Mutations in a minibinder against a cyanobacterial ferredoxin

The starting design was a helical minibinder of 87 residues, seated against a ferredoxin from Cyanobacteriota.

Target sequence: MKTYQIELVNRNNFTLNVAADKYILDAVEAAGVKLPVGCRYGACITCAARILSGEVEQTKAIALKPQQAAKGYVLLCIATPRSDCKFEVGVECQKELYVNPFISYQRTVIS

Starting design: QDLFDEILEEAKKMKELPKKEMAEIMKKYPAIAEFHSQVNYYKNANNLKPDDPEFILYMREYFKKDESLFKNIPKKYLIKMIKFQLQ

Here is the predicted structure of the unmutated complex.
């Protein structure tokens, strides 16, 4: 099976090889990196990351709006690589996905 | 007794809910998917645990702010929505 290099730029440029038929989140977790996870079935956006370069297949990303996908958001729990990719990952890359009236009540910096 | 408190009490009694079942509920009810994503974002951004009072309060306020979004969803699915967050 073809494998691609995946780089997590905001995790000290951590890299790993991921097969084209494997979910990126599963591979990242197997390598010991903890990332946001929710349903694992593309029905929520909790696992969203931002692709900086490369291509993925994520047809199962039902919860991701077309505009969000166009901005480079990827649901890592059901995304498989189609090239070498670079991602921003974690809650710190998700801020613009969430607009709600409680933003003014946040007491901590999104890490 | 408000509706969220009733749902929370019922959710605490419920057995573990599989992720696959919850995903099907989220596909069926977009308001539940949005609730799930939003409250998890808050929890993760603030390093809260599922049982932290601040997280419970946030879920309550989110639910009550737009309670009409949940009006046409059967109560059993709202209970599951909250249960999934508590596990």
């Amino acid at each position: 099976m073809k494998t691609y290099q995946i780089e997590l730029v905001n995790r000290n440029n951590f890299t790993l090889n991921v097969a084209a038929d494997k979910y990126i989140l599963d591979a990242v977790e197997a390598a010991g990196v903890k990332l946001p996870v929710g349903c694992r079935y593309g029905a929520c956006i909790t696992c969203a990351a931002r692709i900086l370069s490369g291509e993925v297949e994520q047809t199962k990303a039902i919860a991701l709006k077309p505009q969000q996908a166009a901005k480079g958001y990827v649901l890592l729990c059901i995304a498989t690589p189609r090239s070498d990719c670079k991602f921003e990952v974690g809650v710190e890359c998700q801020k613009e996905l969430y607009v709600n009236p409680f933003i003014s009540y946040q007491r901590t910096v999104i890490s | 007794q408000d509706l969220f408190d009733e749902i929370l009490e019922e959710a605490k009694k419920m057995k573990e809910l599989p992720k696959k079942e919850m995903a099907e509920i989220m596909k069926k009810y977009p308001a539940i998917a949005e609730f799930h994503s939003q409250v998890n974002y808050y929890k993760n951004a603030n390093n809260l645990k599922p049982d932290d009072p601040e997280f419970i309060l946030y879920m309550r306020e989110y639910f009550k702010k737009d309670e009409s979004l949940f009006k046409n969803i059967p109560k059993k699915y709202l209970i599951k929505m909250i249960k999934f967050q508590l596990q």

All structures were computed rather than measured, so every effect on binding is a prediction.

Binder helix 2 lay along target loop residues G38 to A43, using K19, K20, A23, M26 and K27. In helix 3, H36 and S37 met target C44 and I45, while S37, Q38, Y41 and N44 covered the target surface from V91 to N100. Helix 4 reached target N100 and F102 through Y58 and Y62. Both chains had a tyrosine at position 41. Every mutation was made in the binder, on the best design so far (the incumbent).

1. K19S sharply lowered predicted binding. K19 had hydrogen-bonded to the backbone of target G38 and rested against target R40, despite their shared positive charge. The serine mutant could not be placed reliably on the target. Serine was probably too short to reach the loop, a loss that outweighed any relief from repulsion.

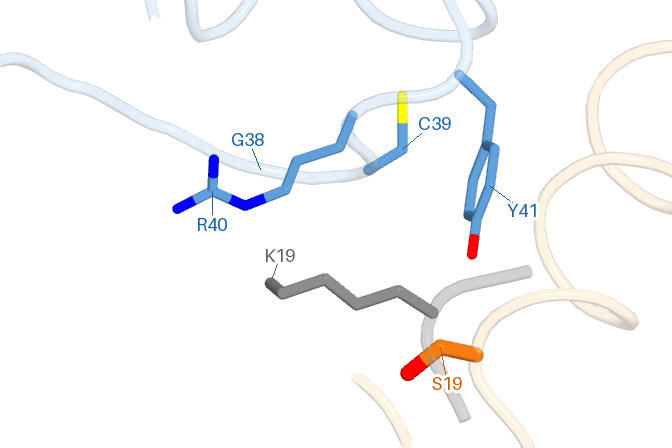
K19S beside target G38, C39, R40 and Y41, with the old side chain gray, the new one orange and target residues blue. Dashes in these pictures mark polar contacts in a single prediction; a bond that most other predictions lack is treated as absent in the text.

2. With A33I, the modelled hold on the target became much looser. A33, in helix 3, had only grazed target A43, and the mutant had no well-defined binding mode. The small alanine may have allowed a close approach that the bulkier, branched isoleucine obstructed.

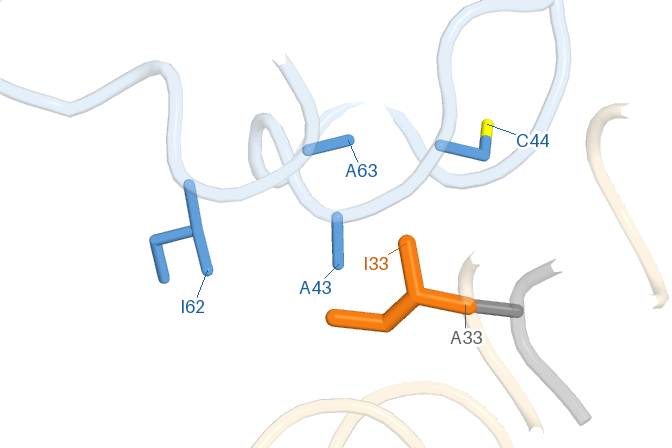
A33I with target A43, C44, I62 and A63.

3. Computed against the incumbent, K27G was strongly negative for binding. K27 had lain against target A43 and I62, and no dependable complex emerged without it. Glycine removed the hydrocarbon stem that covered these nonpolar residues, and its flexibility may also have weakened helix 2.

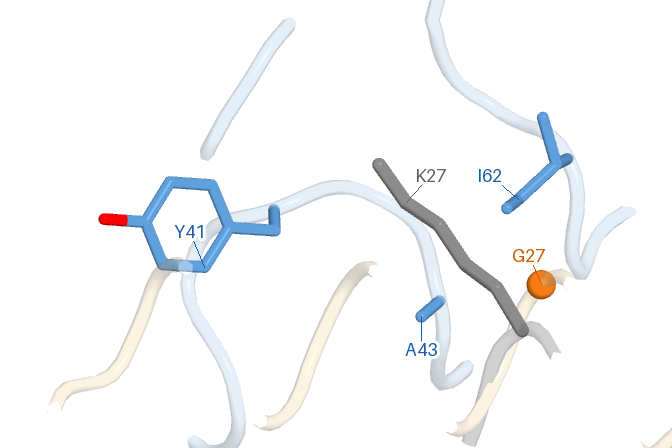
K27G with target Y41, A43 and I62.

4. Judged against the incumbent, the Y58F mutant's predicted hold was looser. Y58 had formed a hydrogen bond with target N100, and the mutant's placement was uncertain. Because phenylalanine keeps the ring but lacks the hydroxyl, the result suggested that this polar group helped position helix 4.

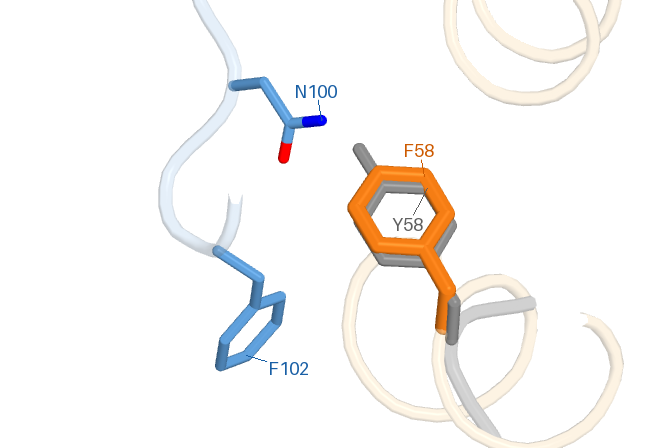
Y58F with target N100 and F102.

5. The Y41D mutant's expected grip was far looser than before. Binder Y41 had nestled among target V91, Q94, K95 and Y98, whereas the mutant found no convincing fit. A short, charged aspartate probably could not replace a broad ring against these side chains, and would be costly to shield from water.

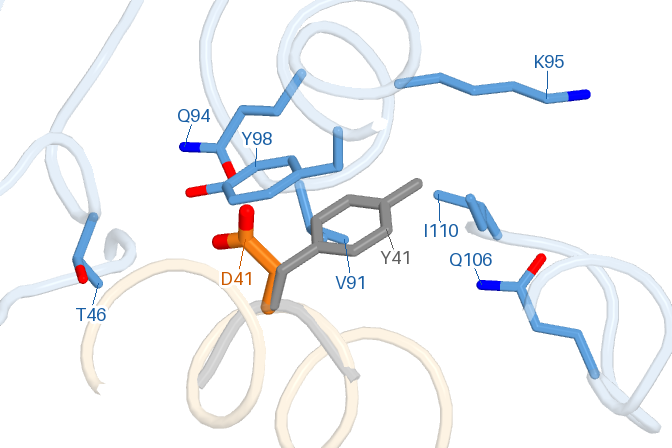
Y41D laid onto the earlier design's pose, near target V91, Q94, K95 and Y98.

6. Predicted affinity for K20V declined steeply from that of the incumbent. K20 had rested against target Y41, and with valine the binder's position was unresolved. Lysine can lay its long, flexible chain across an aromatic ring. Valine lacks that reach and is less suited to a helix, either of which could have contributed.

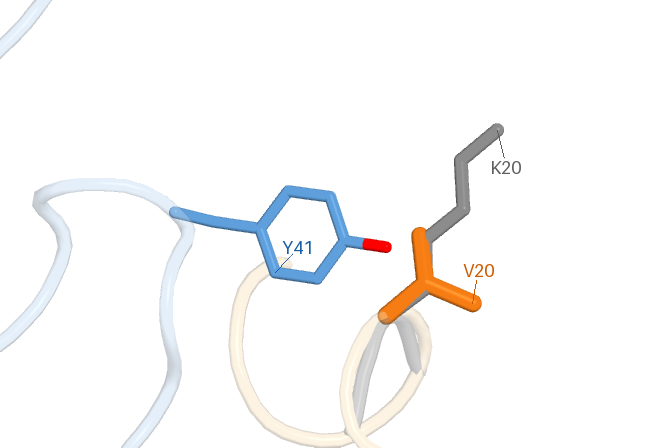
K20V laid onto the earlier design's pose, beside target Y41.

7. K20Y greatly lowered computed binding. The contact between K20 and target Y41 gave way to no trustworthy arrangement of the two chains. Since a large aromatic residue had fared poorly as well as a small aliphatic one, the site appeared to favor lysine's flexibility or positive charge.

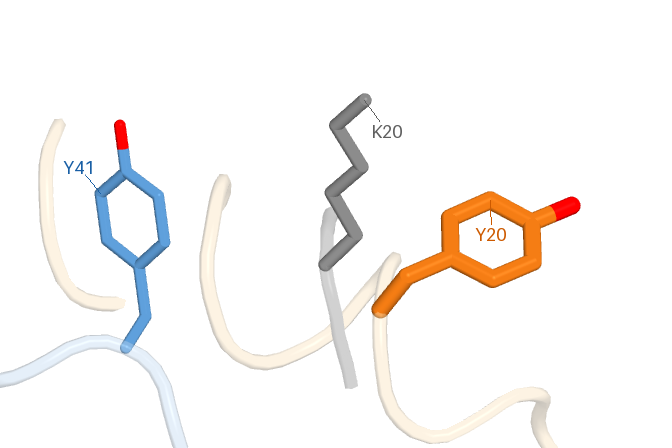
K20Y beside target Y41.

8. With K27I, the predicted hold became tighter. I27 kept the lysine's contacts with target A43 and I62, and binder S37 gained packing against target I45. Isoleucine plausibly suited this nonpolar patch by supplying the hydrocarbon surface that glycine lacked, without lysine's charge. The mutant became the incumbent.

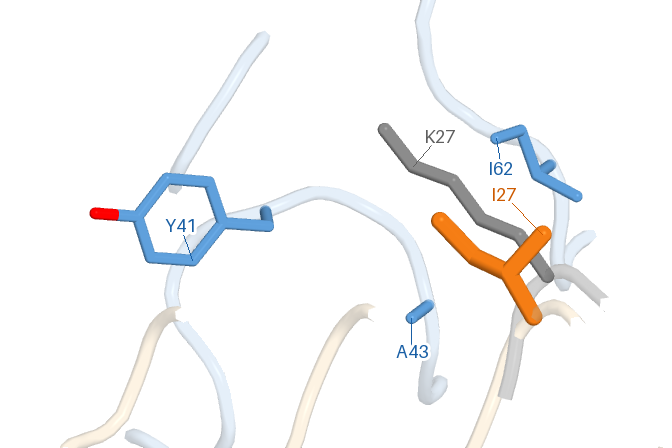
K27I with target Y41, A43 and I62.

9. Computed against the new incumbent, D66F was positive for binding. D66 had made no lasting target contact, whereas F66 lay against target P101, a pairing of aromatic ring and proline that is often favorable. The binder shifted: H36 met target G38, and Q38 touched P101 and hydrogen-bonded to the backbone of target V99, while S37 lost its packing against target I45. The gain may have reflected both the ring and the repositioning. D66F was carried forward with K27I.

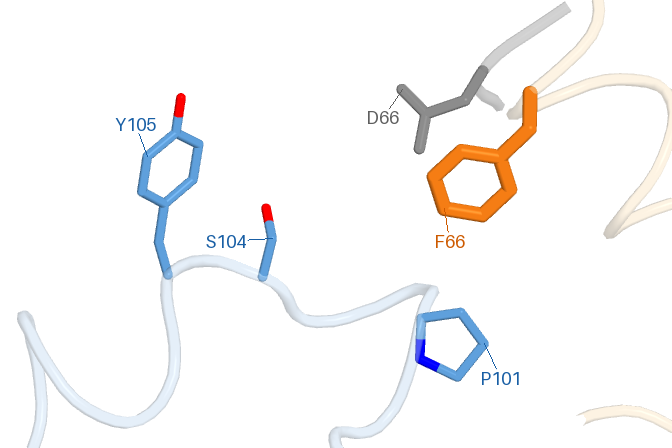
D66F with target P101, S104 and Y105.

10. Relative to the incumbent, the Y41E mutant's modelled hold was far looser. The tyrosine had still covered target V91, Q94, K95 and Y98, and glutamate yielded no credible docking. Its extra length over aspartate did not rescue the interface, even with the positive K95 nearby.

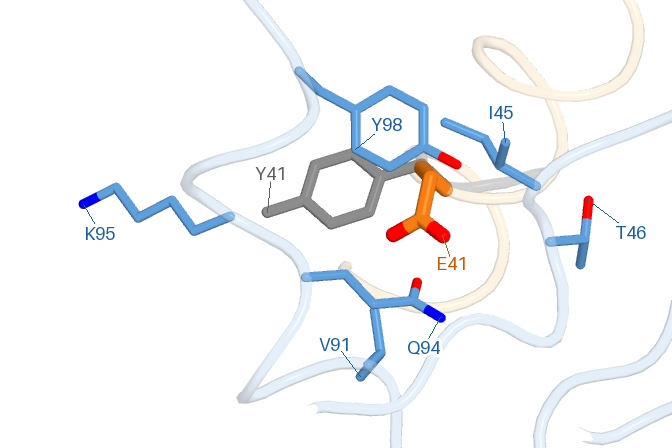
Y41E laid onto the earlier design's pose, near target V91, Q94, K95 and Y98.

11. The E61M mutant's predicted grip was about the same as before. Both side chains leaned on target F102, and binder H36 lost its contact with target G38. Glutamate's stem may already have supplied what methionine could offer the ring. The mutation was not kept.

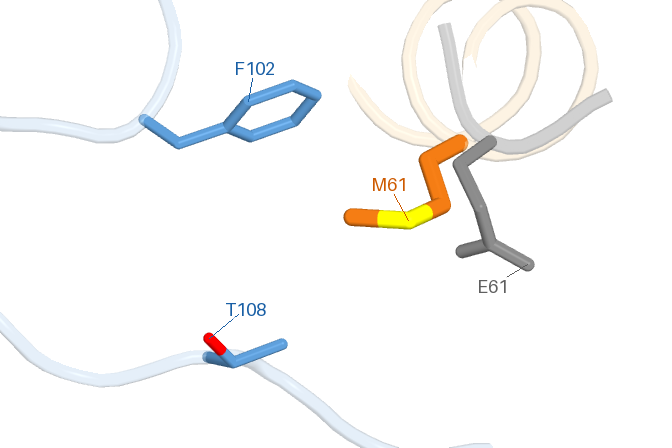
E61M with target F102 and T108.

12. Computed affinity for K20E fell far below the incumbent's. E20 still touched target Y41, although binder K65 lost contact with target P101. These small changes did not explain so large a decline. Charge reversal was a possible cause, since aromatic faces favor cations and ferredoxins are commonly acidic. A need for positive charge would also fit the valine and tyrosine results.

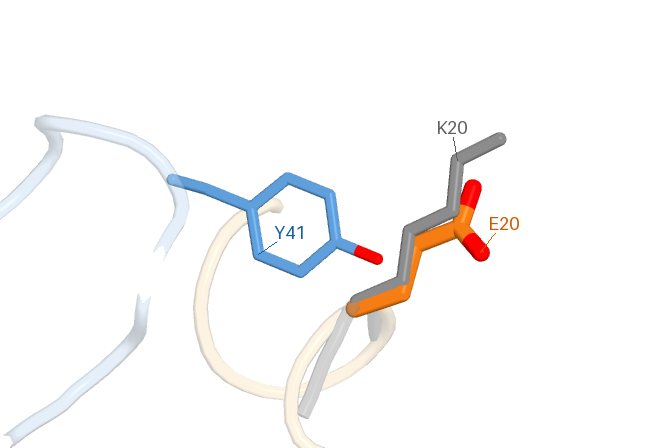
K20E beside target Y41.

13. S37N greatly raised predicted binding. N37 retained the hydrogen bond to the backbone of target I45 and the packing against target Y98, and added close contact with target C44 and I45, although its own backbone no longer bonded to Y98. Elsewhere, binder A23 met target C39, M26 met target C44, and H36 hydrogen-bonded to target T46. The somewhat larger amide apparently filled space along the loop while still pairing with its backbone. S37N joined K27I+D66F in the incumbent.

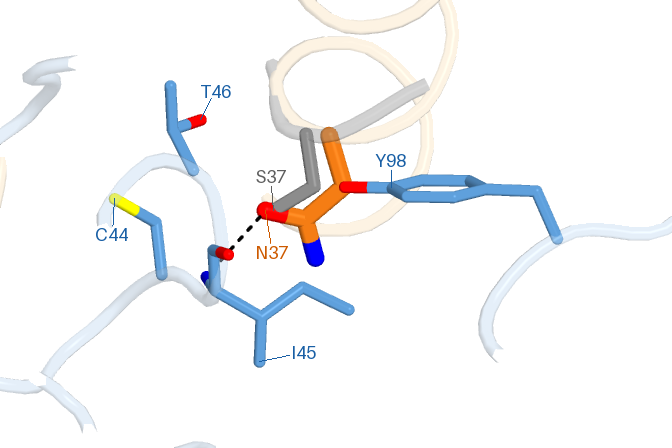
S37N with target C44, I45, T46 and Y98.

14. With Y62S, the expected hold became looser. Y62 had by then settled against target P101, and serine made no persistent contact. Binder I27 regained a lapsed contact with target I62, but N37 lost target C44, E61 lost target F102, and Q38 lost its bond to the backbone of target V99. The ring therefore seemed to brace the interface beyond its own site, and Y62 was retained.

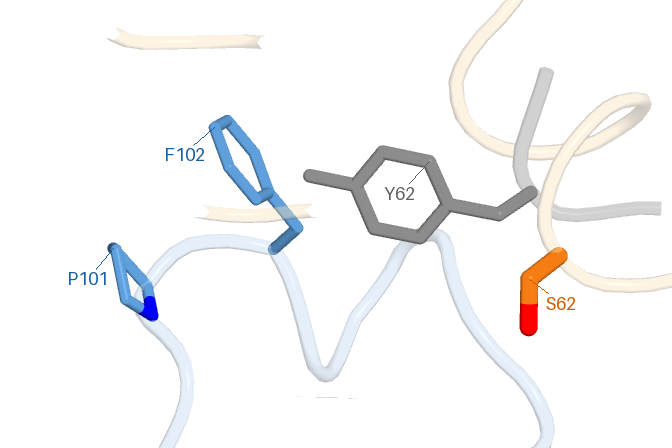
Y62S with target P101 and F102.

15. Computed against the incumbent, A45E was essentially flat for binding. Alanine and glutamate each only brushed target V91. The position probably lay at the rim, where a charge could remain in water. The incumbent was unchanged.

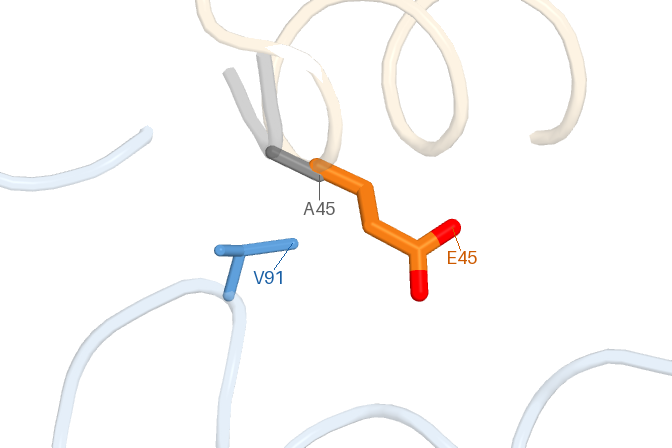
A45E beside target V91.

16. Judged against the incumbent, the E61R mutant's predicted hold was neither appreciably firmer nor looser. R61 kept the contact with target F102, while binder K65 lost target P101. With acidic, neutral and basic residues performing alike, charge seemed unimportant here. E61 stayed.

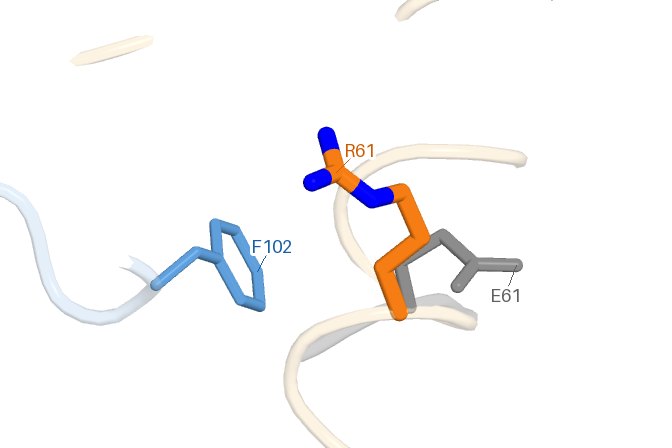
E61R beside target F102.

17. The Y41K mutant's modelled grip was much looser than before. Without the tyrosine against target V91, Q94, K95 and Y98, the binder took up no reliable position. Both signs of charge had now fared poorly, pointing to loss of the aromatic ring as the likely common cause.

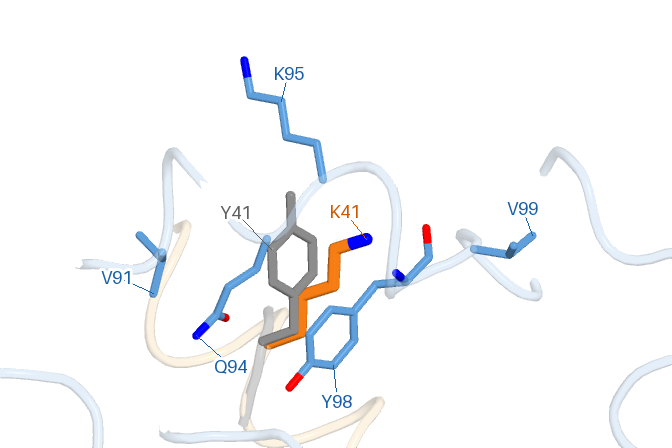
Y41K with target V91, Q94, K95, Y98 and V99.

18. Predicted affinity for N37L showed a large decline from the incumbent. N37 had fitted against target C44, I45 and Y98, but the mutant's binding mode was indeterminate. Leucine resembles asparagine in size yet cannot hydrogen-bond through its side chain, which suggested that the bond to the I45 backbone mattered.

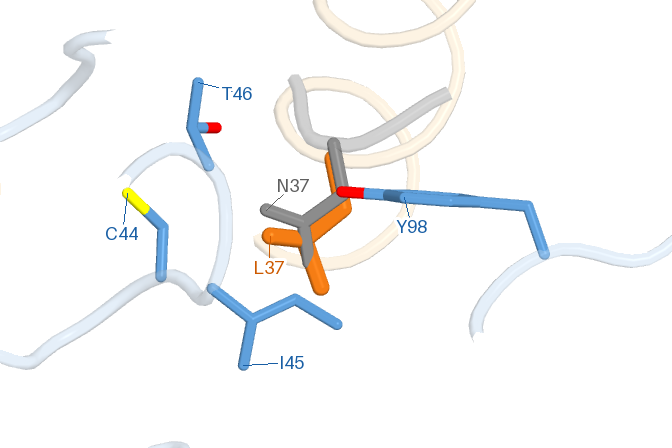
N37L with target C44, I45, T46 and Y98.

19. N37E lowered computed binding. E37 preserved the contacts with target C44, I45 and Y98, including the bond to the I45 backbone, while binder M26 lost target A43. Keeping that bond may explain why the decline was milder than with leucine, while the added length and charge probably fitted less well than asparagine. N37 was retained.

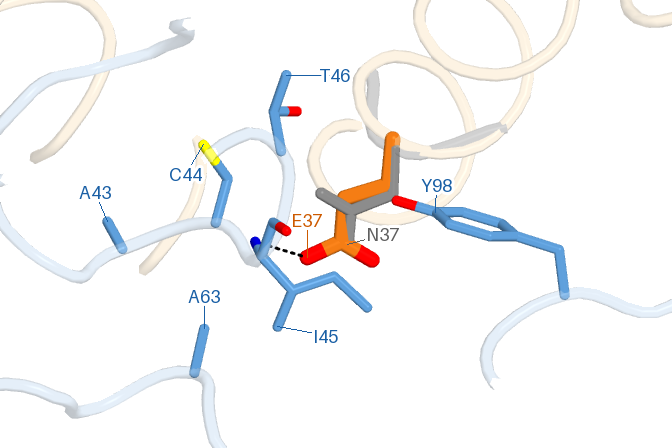
N37E with target A43, C44, I45, T46 and Y98.

The best design overall was K27I+S37N+D66F. It was predicted to bind far better than the starting design, and its interface was modelled with confidence.

Final design: QDLFDEILEEAKKMKELPKKEMAEIMIKYPAIAEFHNQVNYYKNANNLKPDDPEFILYMREYFKKFESLFKNIPKKYLIKMIKFQLQ

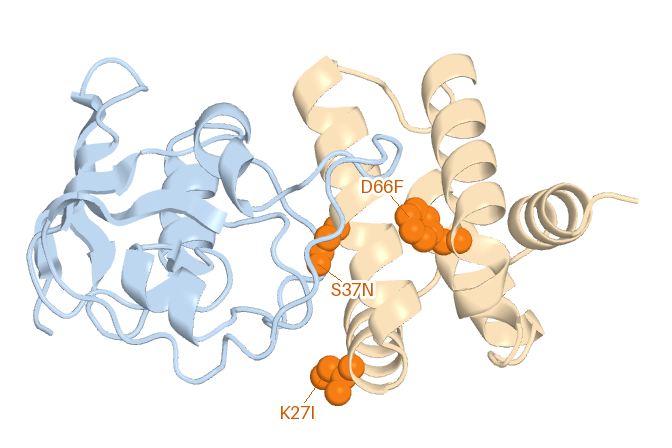
The final complex, with the target pale blue, the binder pale orange and the side chains changed by K27I+S37N+D66F as orange spheres.

The predictions favored a binder that followed the target's G38 to T46 loop closely and covered the surface from V91 to F102 with aromatic rings. Between these regions, binder position 37 did best with asparagine, a compact, neutral side chain able to hydrogen-bond to the target backbone. Neighboring H36 and Q38 added bonds to target T46 and V99, though neither was varied. In helix 2, the models preferred lysines at 19 and 20, facing target G38 and Y41, and nonpolar isoleucine at 27, facing target A43.

On the other side, the predictions favored binder Y41 against target V91, Q94, K95 and Y98, and binder Y62 and F66 against target P101. Tyrosine was preferred at 58, although it was tested only in the starting design and ended up against target F102. Binder positions 45 and 61 tolerated the substitutions tried without predicted gain. The changes to avoid were charged residues at 41, leucine or glutamate at 37, isoleucine's bulk at 33, replacement of K20, and truncation of the side chains at 19, 27 or 62.